# Substitutions in a minibinder against the putative acyl carrier protein IacP

Target, IacP from Tautonia: MSDQDLLSSVSGAIRSCSEVARDLAIDPHSRLVEDLSLDSLDLVAVMMHLQDEHAIELDLDAVPGFEVVSDLMTELARQVRPRAA

Starting binder, 92 residues: SRRRELERRQRAFERRRVRLISNLPKIDALKPRAERKMEVARREGTPAGAREIAFLQRAYELLQEYYREDTAELPEVEAVLEELAEALEELS

Co-folded model of the target and the binder:
């Protein structure tokens, strides 16, 4: 996926899981807590949404370390990459 | 001023209380969703389904932890709000 595709997917998930973030501008540098008002519960919901959307396995143990939208994009990119057979 | 500071703290803890209360039904909605998806994956019986079950079990464990944390925090927040209300009344 391109960076624009990753951002679009992550932004859509955030907006689906948070009424506060629905109308906010979201870019890769947006801070999850300070700018978007997401807490740990919101982030687990976002991760479940992305897992459903992409049929992939995301690392939920990484959630406490996420600070910005690009952290989510990096995790999504790592998991959607083609795997060697 | 002391009054403005107490009022700022009161508003912050009121927002925290509302968020904690609103989180509990969100968790209660997400847990059954995880359970249903795990059941579907078990019926499927594929290696991909087994990996999905592992993900969903981790999500379920986190949701349970957040529920315990929020229910434990709520009475602490309410106690702070009571103290702030008393302090503000004494300034009136």
């Amino acid at each position: 996926m391109s960076d624009q595709d990753l951002l679009s997917s992550v932004s859509g998930a955030i907006r689906s899981c948070s009424e506060v973030a629905r109308d906010l501008a979201i870019d890769p540098h947006s801070r999850l807590v300070e700018d978007l008002s997401l807490d740990s519960l919101d982030l687990v919901a976002v991760m479940m949404h992305l897992q459903d959307e992409h049929a992939i396995e995301l690392d939920l143990d990484a959630v406490p370390g996420f600070e910005v939208v690009s952290d989510l994009m990096t995790e999504l990119a790592r998991q959607v990459r083609p795997r060697a057979a | 001023s002391r009054r403005r500071e107490l009022e700022r703290r009161q508003r912050a803890f009121e927002r925290r209380r509302v968020r904690l209360i609103s989180n509990l039904p969100k968790i209660d909605a997400l847990k059954p969703r995880a359970e249903r998806k795990m059941e579907v994956a078990r019926r499927e019986g594929t290696p991909a389904g087994a990996r999905e079950i592992a993900f969903l079990q981790r999500a379920y464990e986190l949701l349970q932890e957040y529920y315990r944390e929020d229910t434990a925090e709520l009475p602490e927040v309410e106690a702070v709000l009571e103290e702030l209300a008393e302090a503000l009344e004494e300034l009136s």

The target site had a hydrophobic centre (L41, V44, M47, M48, L60), flanked by D39 and D42 on one side and D52, E57 and D61 on the other. Binder helices 1 and 2 covered it. All structures and binding outcomes here were predicted computationally, and none was measured. Each mutant was made from the best design so far, the working design, and compared with it.

## T71->V

Binder T71, in helix 2, had no lasting contact with the target. The predicted verdict on T71->V was greatly reduced binding. The mutant could not be placed reliably on the target, a result the contacts did not explain.

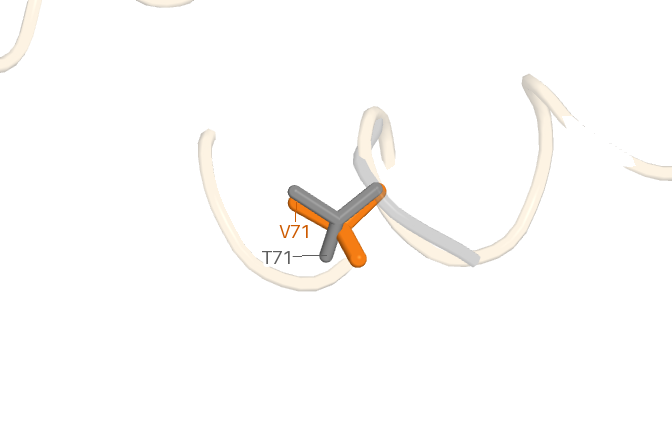
T71->V overlaid on the earlier pose, with the old side chain gray and the new one orange; target residues, blue in close-ups, were too distant to draw. In every panel, a dashed line is a polar contact in that particular model; a bond that most other predictions lack is treated as absent in the text.

## R19->Q

Binder R19, in helix 1, formed salt bridges with target D39 and D42 and hydrogen-bonded to the S37 backbone. Against the working design, the predicted binding of R19->Q was judged worse. No dependable pose emerged, plausibly because neutral glutamine could not replace the charge pairing.

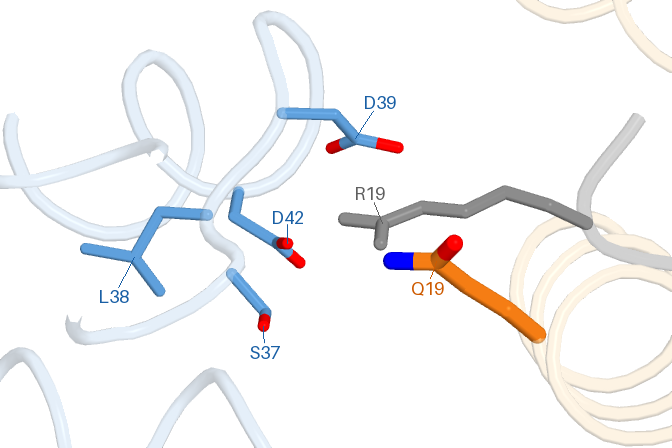
R19->Q with target S37, L38, D39 and D42.

## I27->F

Binder I27, in helix 1, rested against target L41. Once I27->F was made, the binder was expected to grip far more loosely than the working design. Its placement became uncertain, suggesting too little room for a ring beside L41.

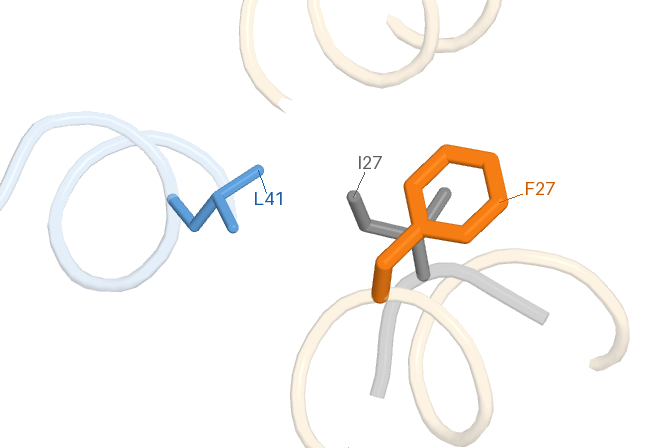
I27->F beside target L41.

## Y66->H

Binder Y66, in helix 2, lay against target S40, L41 and V44. Modelled binding of Y66->H was weaker than that of the working design. Histidine hydrogen-bonded to S40 and kept L41 but lost V44, while binder R19 and A59 lost their packing against target D39 and M48, respectively. A polar ring probably suited this largely nonpolar patch less well.

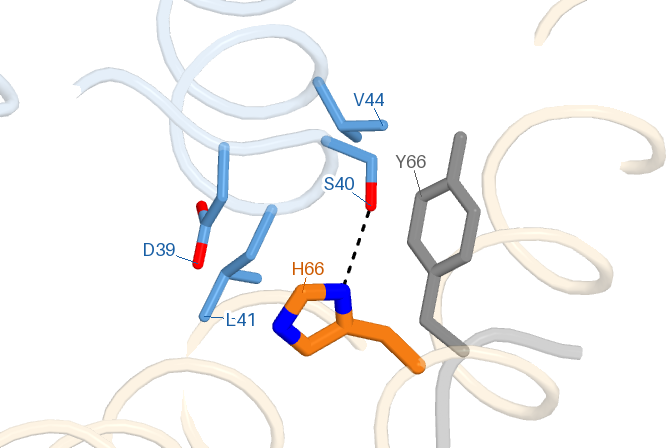
Y66->H with target D39, S40, L41 and V44.

## R33->E

Binder R33, in helix 1, formed a salt bridge with target D52. With R33->E in place, the binder was predicted to outbind the working design by a wide margin, and the substitution was carried forward. E33 made no persistent target contact. Binder L63 gained contact with target V44, and binder R19 lost its packing against D39. These changes did not readily explain the gain, although binder K37 also paired with D52 and may have made R33 dispensable.

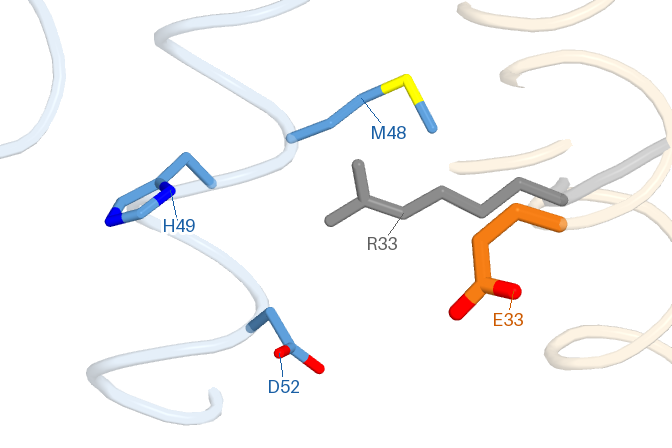
R33->E with target M48, H49 and D52.

## K37->M

Binder K37, in helix 1, now supplied the only salt bridge to target D52. Computed binding strength for K37->M was far lower than for the working design. The complex had no well-defined arrangement, probably because methionine offered similar length without the charge.

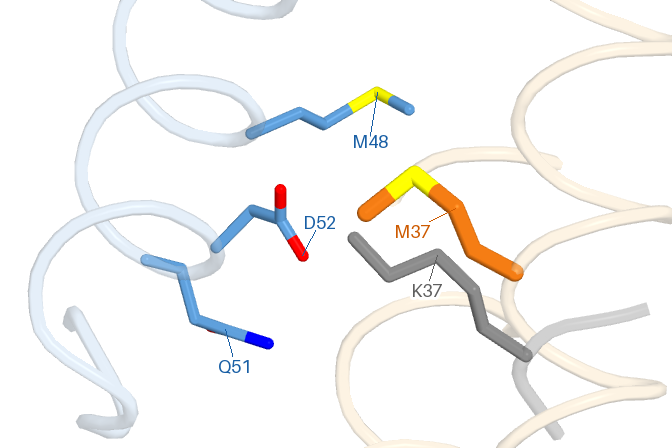
K37->M with target M48, Q51 and D52.

## F55->W

Binder F55, in helix 2, nestled among target M47, M48, Q51, E57, L58 and L60. The computed verdict on F55->W was sharply reduced binding. Tryptophan kept much of that packing and hydrogen-bonded to Q51 and the L58 backbone. However, binder R51, A59 and L62 lost contact with target E57, M48 and V44, respectively, and binder E33 approached the like-charged target D52. The larger ring may have displaced its neighbours.

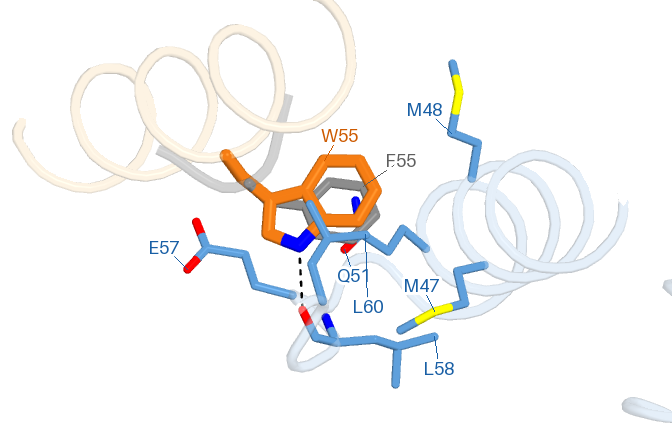
F55->W among target M47, M48, Q51, E57, L58 and L60.

## R19->Q

In the working design, binder R19 still engaged target D39, D42 and the S37 backbone. When R19->Q was assessed in this background, its predicted binding was judged worse. Glutamine only grazed D39, and the lost salt bridges apparently went uncompensated.

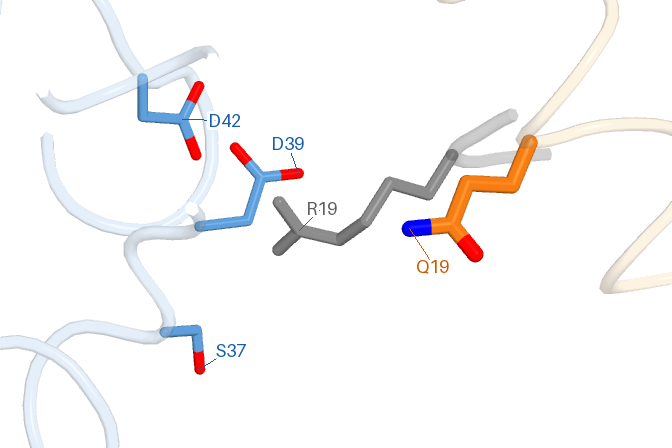
R19->Q with target S37, D39 and D42.

## K37->Q

Binder K37 paired with the carboxylate of target D52. After K37->Q, the binder was expected to hold the target much more loosely than the working design did. Glutamine still touched D52 but formed no salt bridge, suggesting that a polar contact could not stand in for positive charge.

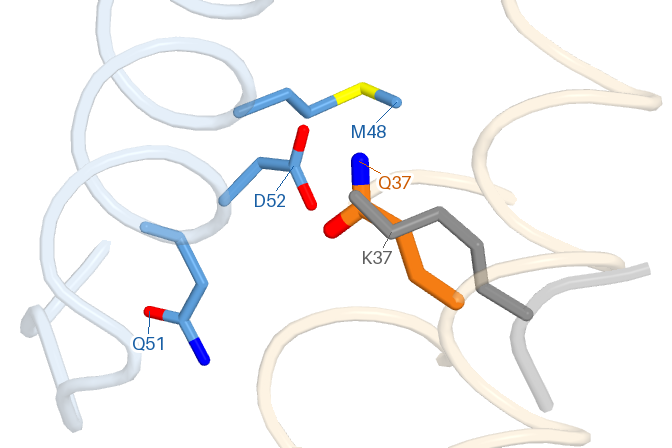
K37->Q with target M48, Q51 and D52.

## Y66->I

The ring of binder Y66 covered target S40, L41 and V44. For Y66->I, modelled binding was stronger than that of the working design, and the substitution was retained alongside E33. Isoleucine contacted S40 and L41 but not V44, and a salt bridge that binder K26 had formed with target D42 disappeared. The contacts alone did not explain the gain, but the contrast with histidine suggested that nonpolar character mattered more here than a ring.

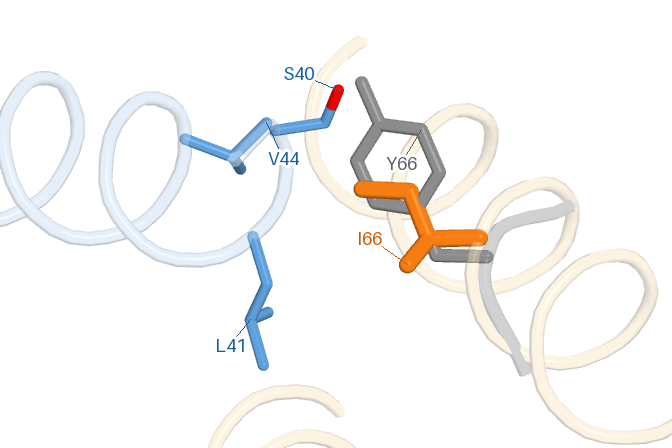
Y66->I with target S40, L41 and V44.

## R19->Q

Binder R19 retained its bonds to target S37, D39 and D42, and again lay against D39. With R19->Q in this background, the binder was predicted to roughly match the working design, which kept R19. Glutamine touched and hydrogen-bonded to D39, while binder L30 lost contact with target M48. Binder R16 formed a new salt bridge to D39, which may have compensated for the missing arginine this time.

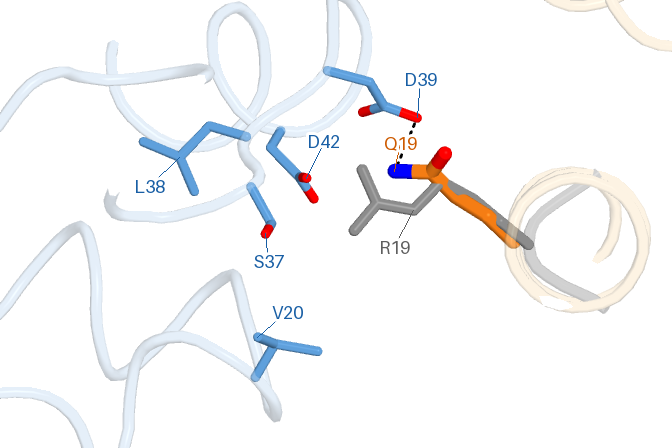
R19->Q with target V20, S37, L38, D39 and D42.

## K37->Y

The salt bridge from binder K37 to target D52 had persisted. Predicted binding strength for K37->Y fell far below that of the working design. No reliable complex was obtained. As with methionine and glutamine, loss of the charge was the likely cause.

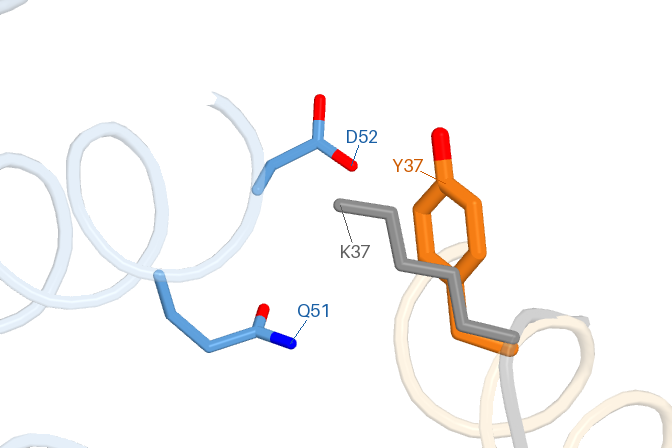
K37->Y overlaid on the earlier pose, with target Q51 and D52.

## N23->E

Binder N23, in helix 1, hydrogen-bonded to target D39 and touched L41. The modelled verdict on N23->E was severely reduced binding. The mutant's position on the target was unresolved. Glutamate lacks the amide hydrogen-bond donor of asparagine and probably repelled D39.

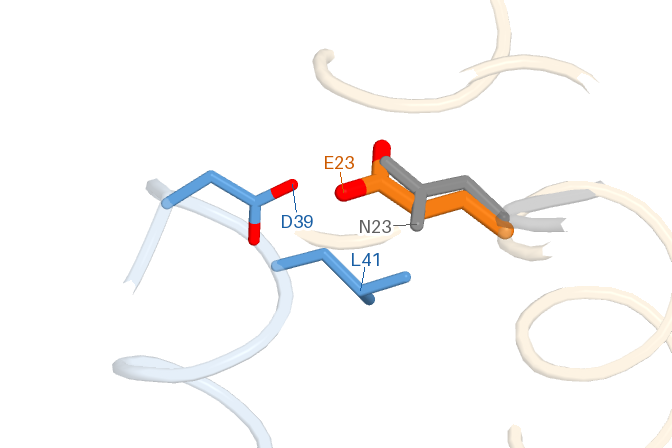
N23->E overlaid on the earlier pose, with target D39 and L41.

## F55->Y

Binder F55 now contacted target M48, Q51, E57, L58 and L60. Compared with the working design, F55->Y was judged far worse in predicted binding. It had no trustworthy pose. The added hydroxyl may have been costly to bury or, like tryptophan's extra bulk, hard to accommodate.

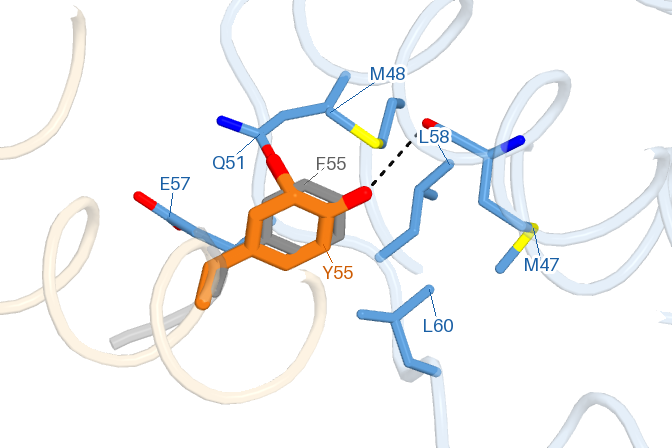
F55->Y among target M47, M48, Q51, E57, L58 and L60.

## E52->K

Binder E52, in helix 2, hydrogen-bonded to target Q51. Once E52->K was made, the expected grip was looser than that of the working design. Lysine merely brushed Q51, so the lost hydrogen bond seemingly outweighed any general attraction to the acidic target.

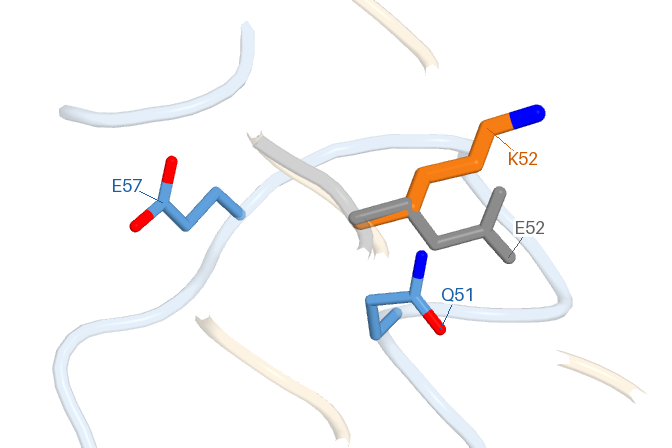
E52->K with target Q51 and E57.

## A59->F

Binder A59, in helix 2, sat against target M48. Computed binding of A59->F was weaker than that of the working design. Phenylalanine reached both V44 and M48, but binder L30 lost M48 and binder L63 lost V44. The ring probably crowded out existing packing.

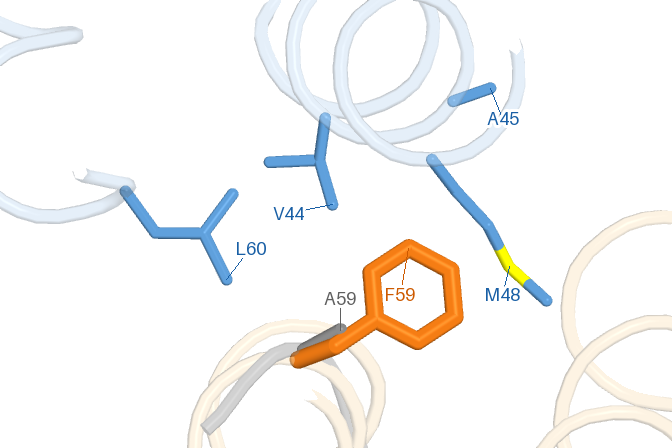
A59->F with target V44, A45, M48 and L60.

## K26->R

Binder K26, in helix 1, leaned on target L41. With K26->R in place, the binder was predicted to outbind the working design, and the substitution was kept. Arginine preserved the L41 contact, formed a salt bridge with target D42 and hydrogen-bonded to the target C17 backbone. Its longer reach and multiple donors likely allowed both polar interactions at once.

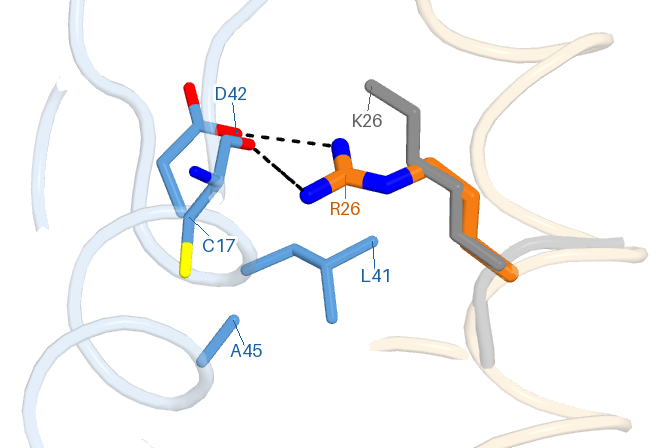
K26->R with target C17, L41, D42 and A45.

## The final design and the target's preferences

The best design combined R33->E, Y66->I and K26->R. Its interface was modelled with confidence, and its predicted binding was far better than that of the starting binder.

Final sequence: SRRRELERRQRAFERRRVRLISNLPRIDALKPEAERKMEVARREGTPAGAREIAFLQRAYELLQEIYREDTAELPEVEAVLEELAEALEELS

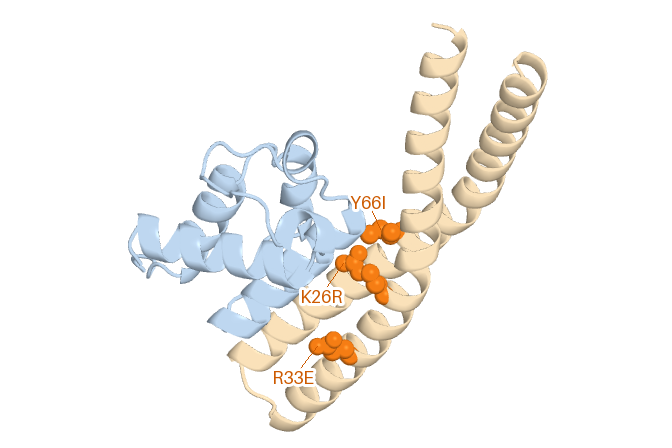
The final complex, with the target pale blue, the binder pale orange and side chains differing from the start as orange spheres.

At the target's hydrophobic centre, the predictions favored closely fitted nonpolar binder residues: phenylalanine at 55, alanine at 59 and isoleucine at 27 and 66. Binder L30, L62 and L63 completed this surface but were not varied. They disfavored larger side chains at 27, 55 and 59, and histidine at 66, even where these added hydrogen bonds.

At the acidic rim, the predictions favored specifically placed positive charges: binder K37 facing target D52, R26 facing D42, and R19 facing D39 and D42, although R19 was replaceable in one background. They also favored a neutral hydrogen-bond donor at binder 23 over an acid beside target D39. Adding positive charge indiscriminately was not supported, since glutamate was preferred to lysine at binder 52, where it bonded to target Q51, and strongly preferred to arginine at binder 33.